Ranking antibody variants against a YkgJ family protein

The target is a YkgJ family cysteine cluster protein from Spirochaetota: MNEQWYAPGVNFSCTRCSRCCRHDSGYVFLSEDDIRTLRHHLSLSRKDFIQQYCTVVDFSVAKRVSLKEQENFDCIFWKDGGCSVYEARPLQCRAYPFWERHMESKKDWDALEHECPGINAGAHHSREEIEDWLRARKNSPLTERG

The starting antibody Fv, with its heavy (H:) and light (L:) chains each numbered sequentially, is: VH: QVQLQESGPGLVKPSETLSLTCTVSGFSVSSGAWHWVRQAPGKGLEWLGVIYSNGETLYNTPFTSRLTISVDTSKNQFSLKLSSVTAADTAVYYCARGDYGAFDHWGQGTLVTVSS VL: EIVLTQSPDFQSVTPKEKVTITCRASQSVLLLLHWYQQKPDQSPKLLIKHASKLESGIPSRFSGSGSGTDFTLTINSLEAEDAATYYCQQTVSDNETFGQGTKLEIK

All structures and binding outcomes here are computed predictions, not measurements.

1. Problem: If we swap in L:Leu31Asn, does the binder hold onto the target any differently? Solution: Yes, it is predicted to lose much of its hold. In the parent, meaning the best design so far, this CDR-L1 leucine rests against target Tyr86 and Glu87. With asparagine, the candidate has no reliable bound pose. The two side chains are similar in size, which suggests that the leucine's nonpolar surface is what matters. The starting design remains the parent.

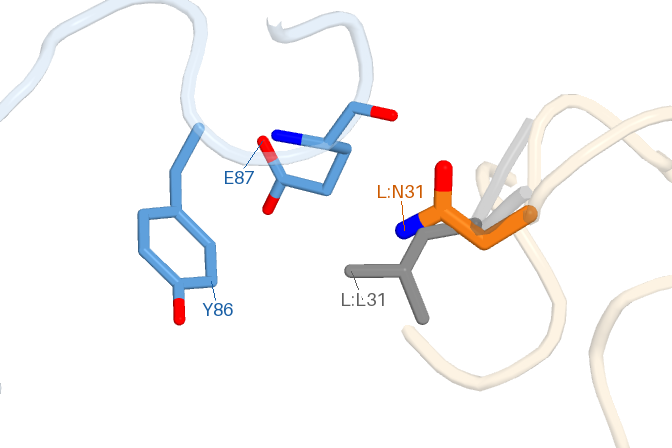
L:Leu31Asn beside target Tyr86 and Glu87, with the old side chain in gray, the new one in orange and target residues in blue. Only one of the repeated predictions is pictured each time, with dashes for its possible hydrogen bonds; a bond that most other predictions lack is treated as absent in the text.

2. Problem: Can L:Leu32Tyr be regarded as beneficial for engaging the target? Solution: No, it is predicted to be highly detrimental. L:Leu32, also in CDR-L1, touches two stretches of the target at once: His41 in a helix, and Glu87 and Ala88 in a loop. The tyrosine candidate cannot be placed with confidence, perhaps because its long, rigid ring does not fit between them. Leucine stays.

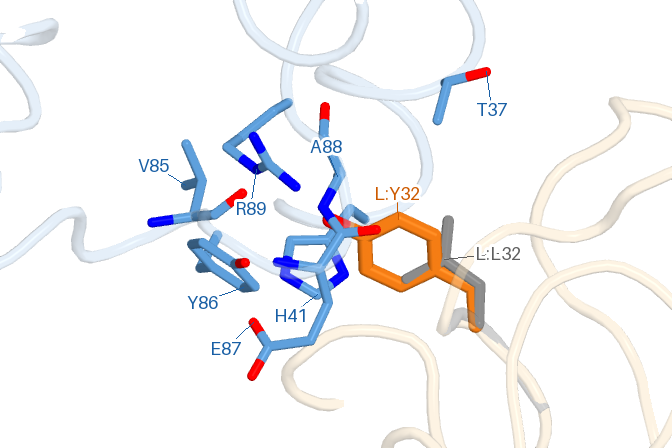
L:Leu32Tyr laid onto the parent's pose, with target residues including His41, Glu87 and Ala88.

3. Problem: Does L:Leu31His affect how the binder binds the target? Solution: It seems to: predicted binding weakens sharply. Histidine could in principle stack against target Tyr86, but no convincing complex emerges to replace the leucine's contacts with Tyr86 and Glu87. Together with asparagine, this suggests that polar side chains suit the spot poorly, and the edit is dropped.

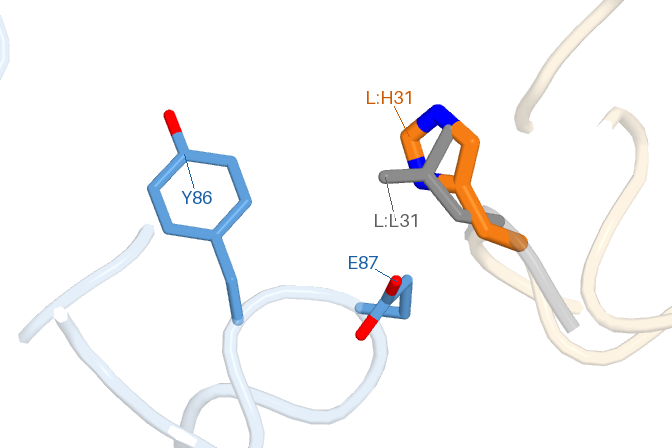
L:Leu31His next to target Tyr86 and Glu87.

4. Problem: Does H:Ala33Leu strengthen or weaken the complex with the target? Solution: It greatly weakens the modelled complex. In the parent, the methyl group of this CDR-H1 alanine sits against target Ser43. Leucine adds three carbons, and the candidate's placement becomes uncertain. The likely explanation is that alanine already fills the available room, so the parent is unchanged.

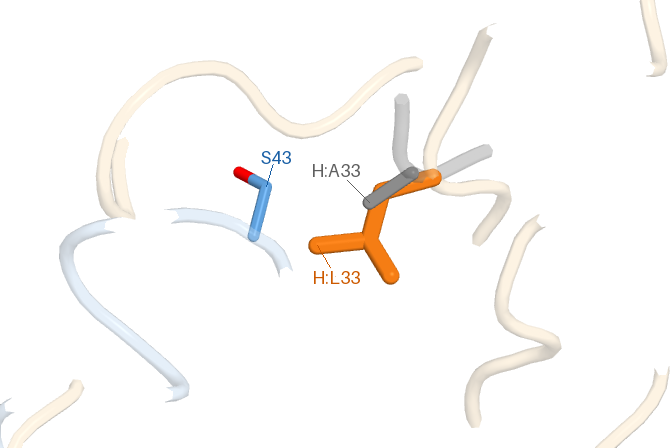
H:Ala33Leu next to target Ser43.

5. Problem: With L:Leu30Asp swapped in, does the binder hold on any differently? Solution: Yes, its predicted hold is far poorer. L:Leu30 in CDR-L1 lies against target Arg94, so an acid might seem a natural partner, yet no dependable pose appears. Aspartate removes nonpolar surface and brings a negative charge into the neighborhood of target Glu87. Either could contribute, and the parent keeps its leucine.

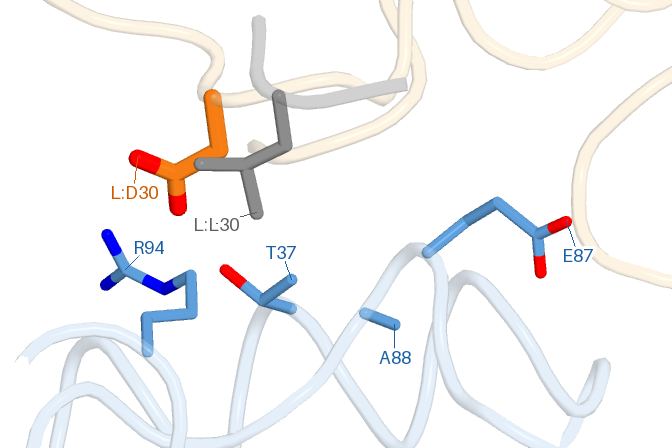
L:Leu30Asp among target Thr37, Glu87, Ala88 and Arg94.

6. Problem: Is H:Gly101Ile beneficial for engaging the target? Solution: No, the prediction is strongly unfavorable. This CDR-H3 glycine only grazes target His40 and His41, but light contact need not mean spare room. With isoleucine, the binding arrangement is unresolved. A branched side chain may crowd the target helix or prevent a backbone shape that glycine allows. The edit is set aside.

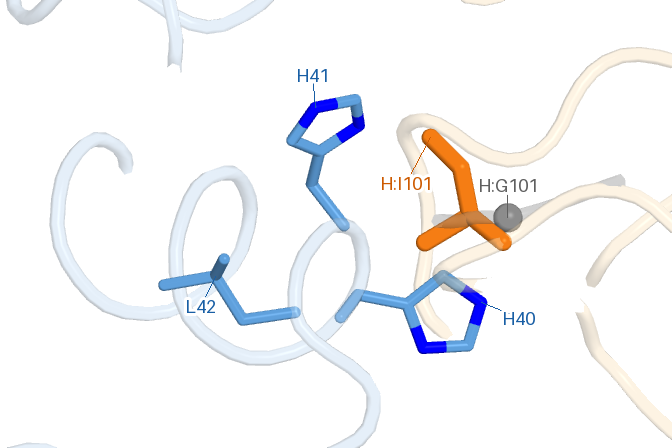
H:Gly101Ile laid onto the parent's pose, beside target His40, His41 and Leu42.

7. Problem: Does L:Leu32Phe have any effect on binding? Solution: Apparently so: computed binding is much weaker. The parent's contacts from L:Leu32 to target His41, Glu87 and Ala88 give way to a complex too uncertain to interpret. Phenylalanine is tyrosine without the hydroxyl, so that group alone cannot explain the earlier result. The ring itself is the more likely obstacle, and leucine is retained.

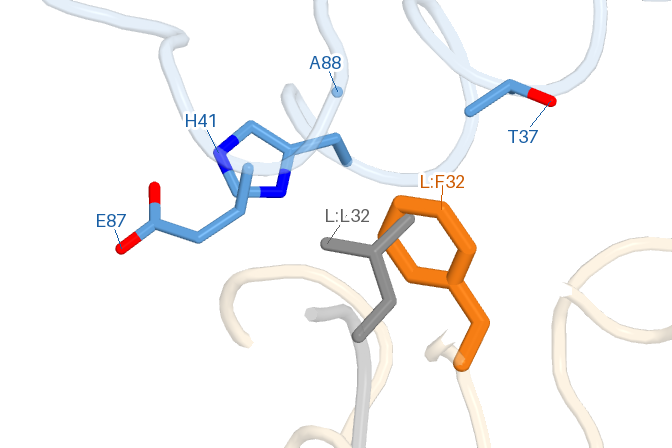
L:Leu32Phe among target Thr37, His41, Glu87 and Ala88.

8. Problem: Does L:Leu30Asn make the complex stronger or weaker? Solution: Weaker, according to the prediction, though the drop is smaller than with aspartate. The leucine that meets target Arg94 is again replaced, and again there is no trustworthy pose. A reasonable reading of both candidates is that losing hydrophobic packing hurts and that a negative charge adds to the cost. The parent stands.

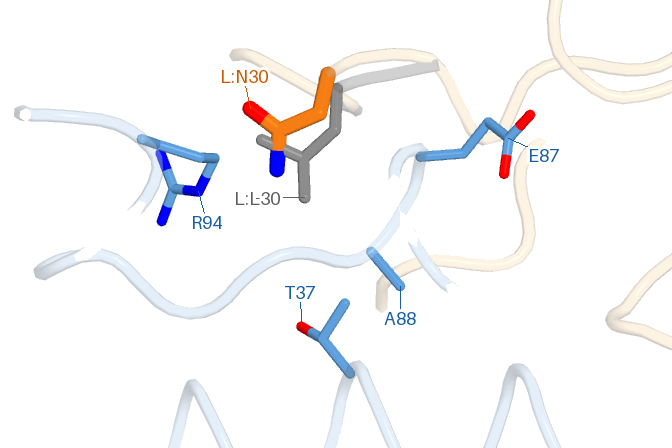
L:Leu30Asn among target Thr37, Glu87, Ala88 and Arg94.

9. Problem: If we swap in H:Gly101Leu, does the binder's grip change? Solution: Yes, it is expected to loosen a great deal. Where glycine skims target His40 and His41, leucine leaves the binder without a well-defined placement. Leucine branches farther from the backbone than isoleucine yet also fares badly, which points to a need for glycine's small size or flexibility. Glycine stays.

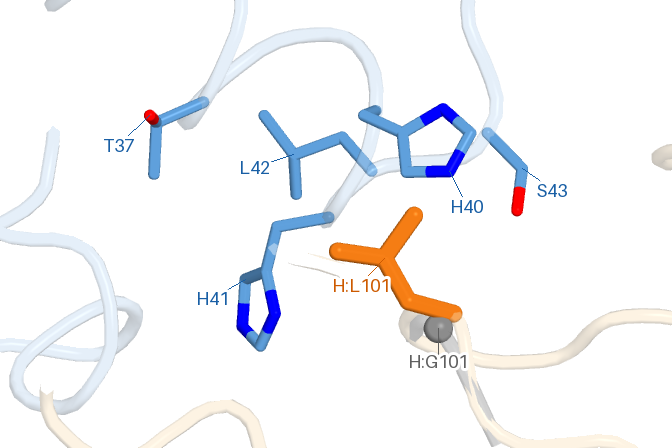
H:Gly101Leu laid onto the parent's pose, with target Thr37 and His40 through Ser43.

10. Problem: Can H:Asn54Asp be regarded as beneficial? Solution: Yes, the predicted benefit is large. This CDR-H2 residue hydrogen bonds to target Ser45 both before and after the edit. A charged carboxylate may accept that bond more strongly, although it also sits near the like charge of target Asp48. Elsewhere, L:Asp94 gains a hydrogen bond to target His40, while L:Glu96 loses its bond and packing there, so the benefit may not be purely local. This candidate becomes the parent.

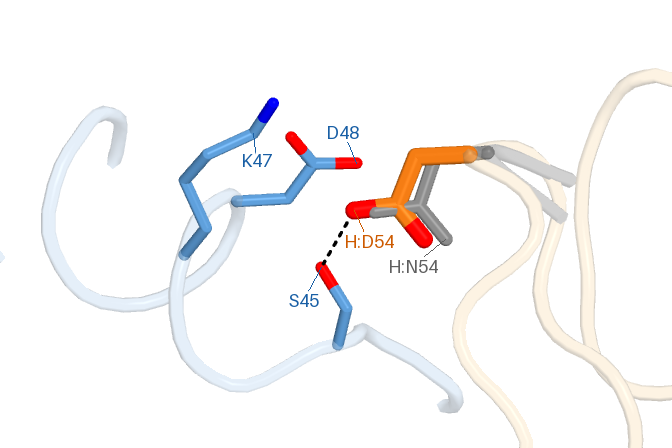
H:Asn54Asp with target Ser45, Lys47 and Asp48.

11. Problem: Does H:Glu56Ile affect how the binder binds? Solution: It seems to: predicted binding weakens. In the new parent, this CDR-H2 glutamate forms a salt bridge with target Arg39, leans on Ser45 and hydrogen bonds to the backbone of Arg46. Isoleucine keeps only the Ser45 contact, since a hydrocarbon can make neither polar interaction. New packing between H:Asp54 and target Asp48 apparently does not compensate, and glutamate is kept.

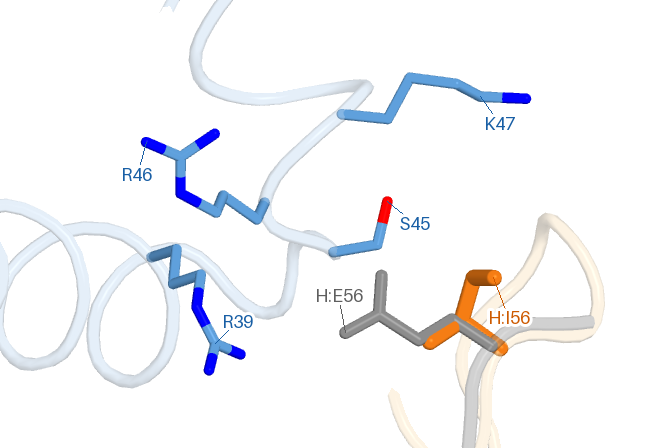
H:Glu56Ile with target Arg39, Ser45, Arg46 and Lys47.

12. Problem: Does L:Asn95Thr strengthen or weaken the complex? Solution: It does neither in the prediction. The position lies in CDR-L3, directly beside the contact residue L:Asp94, but neither asparagine nor threonine makes a lasting contact with the target. That probably explains why exchanging one small polar side chain for another matters so little. The edit is not carried forward.

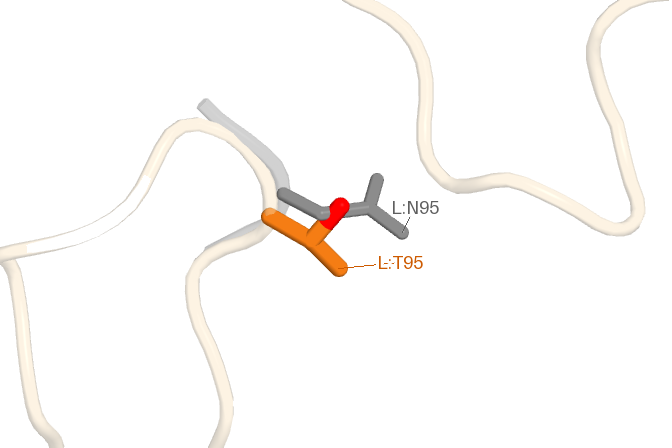
L:Asn95Thr, with no target residue close enough to draw.

13. Problem: With L:Leu32His in place, does the binder hold the target any differently? Solution: Yes, its modelled hold falls steeply. The current parent's leucine nestles against target Glu87 and Ala88, whereas the histidine candidate finds no credible pose. Tyrosine, phenylalanine and histidine differ in polarity but share a flat ring, so the site appears to prefer leucine's aliphatic shape. The parent is unchanged.

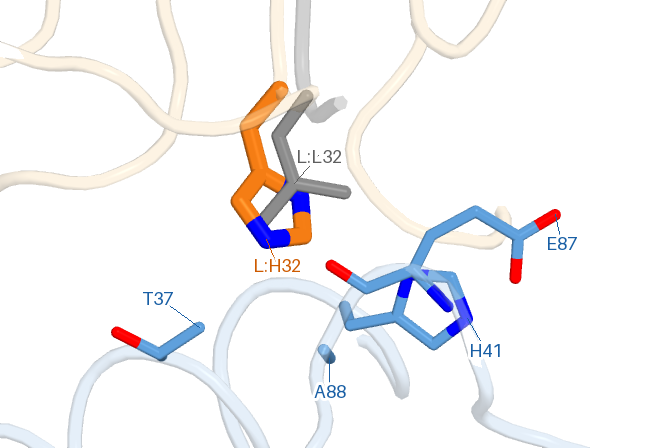
L:Leu32His among target Thr37, His41, Glu87 and Ala88.

14. Problem: Can L:Thr91Leu be counted as beneficial for engaging the target? Solution: Yes, it is predicted to help. Threonine at this CDR-L3 position hardly reaches target His40, while the longer leucine packs against it. L:Leu32 also regains contact with target His41, though L:Val92 loses its contact with Thr37. Closer packing around the two histidines plausibly outweighs that loss. The edit joins H:Asn54Asp in the parent.

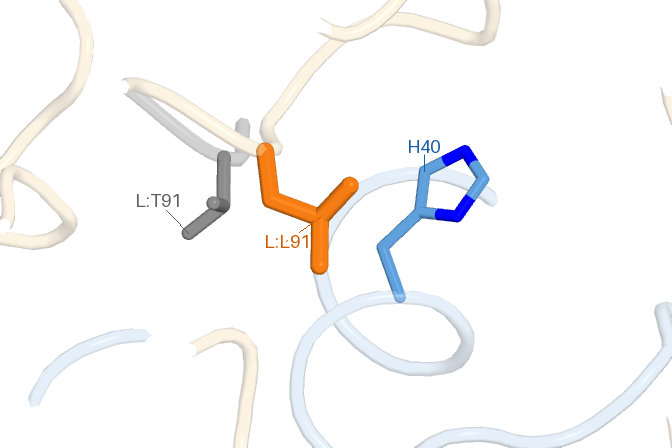
L:Thr91Leu next to target His40.

15. Problem: Does H:Gly98Ala make a difference to binding? Solution: It seems to: predicted binding improves. Glycine at this CDR-H3 position only brushes target Ser43, but alanine hydrogen bonds to it through the backbone. A methyl group cannot make that bond itself, so it may act by steadying the loop in a suitable shape. The bond from H:Glu56 to the backbone of target Arg46 also reappears. This candidate is the new parent.

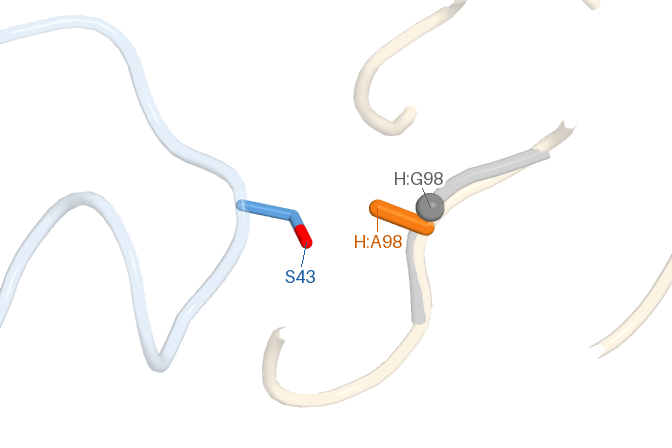
H:Gly98Ala next to target Ser43.

16. Problem: Does H:Gly32Asn strengthen or weaken the complex with the target? Solution: Neither, as computed binding is about the same. Both residues at this CDR-H1 position make only glancing contact with target Ser43. Elsewhere, H:Asp54 gains packing against target Asp48, and H:Tyr100 gains a backbone hydrogen bond to His41. Meanwhile H:Glu56 loses its links to target Arg39 and Arg46, and H:Ala98 loses its bond to Ser43. These shifts may roughly cancel, and the edit is not kept.

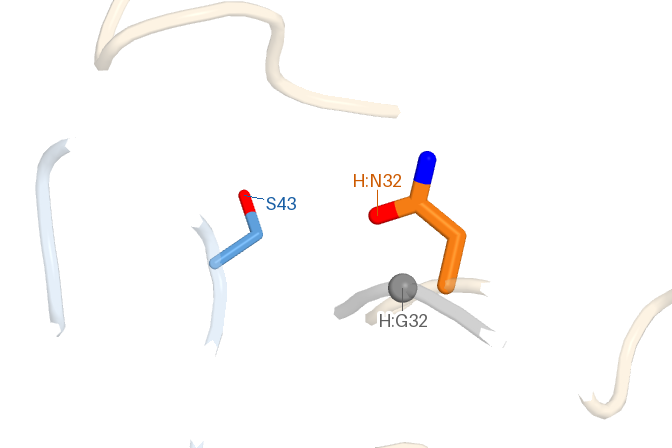
H:Gly32Asn next to target Ser43.

The best design overall carries H:Asn54Asp, L:Thr91Leu and H:Gly98Ala. Its interface is modelled with confidence, and it ranks far above the start in predicted binding.

Its sequence is: VH: QVQLQESGPGLVKPSETLSLTCTVSGFSVSSGAWHWVRQAPGKGLEWLGVIYSDGETLYNTPFTSRLTISVDTSKNQFSLKLSSVTAADTAVYYCARADYGAFDHWGQGTLVTVSS VL: EIVLTQSPDFQSVTPKEKVTITCRASQSVLLLLHWYQQKPDQSPKLLIKHASKLESGIPSRFSGSGSGTDFTLTINSLEAEDAATYYCQQLVSDNETFGQGTKLEIK

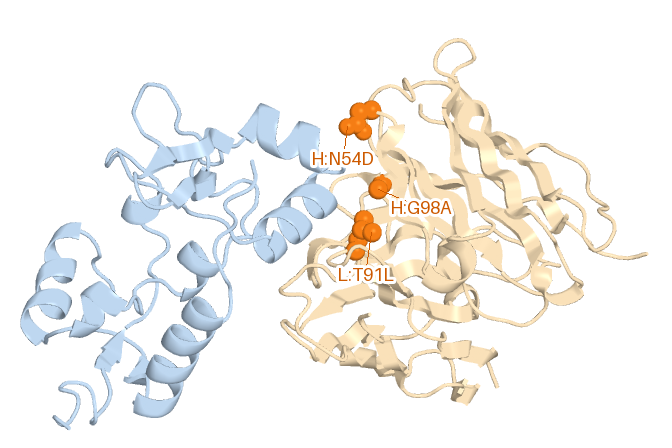
The whole final complex, with the target in pale blue, the binder in pale orange and side chains that differ from the start as orange spheres.

So what does this target want from a binder? Around its Arg36 to Arg46 stretch, the predictions favor well-placed acids. H:Asp54 hydrogen bonds to target Ser45, and H:Glu56 pairs with Arg39 and reaches the Arg46 backbone. L:Asp94 forms salt bridges with target Arg36 and Arg39 and a hydrogen bond with His40. Alongside them, H:Tyr52 and H:Tyr100 cover target His41 through Ser45, although these tyrosines and L:Asp94 are untested by edits.

Close to target His41 and Ser43, the predictions favor small residues: H:Ala33 for packing, and H:Ala98 and H:Gly101 for backbone hydrogen bonds. Leucine is preferred over threonine at L:91, though its contact with target His40 is not a clear feature of the final model.

At target Glu87, Ala88 and Arg94, the predictions favor aliphatic packing from L:Leu30, L:Leu31 and L:Leu32. The unedited L:His50 and L:Lys53 add packing and a salt bridge, respectively, at Glu87.

The predictions argue against polar replacements at L:30 and L:31, aromatic rings at L:32, bulky side chains at H:33 and H:101, and trading the acid at H:56 for a hydrophobic residue.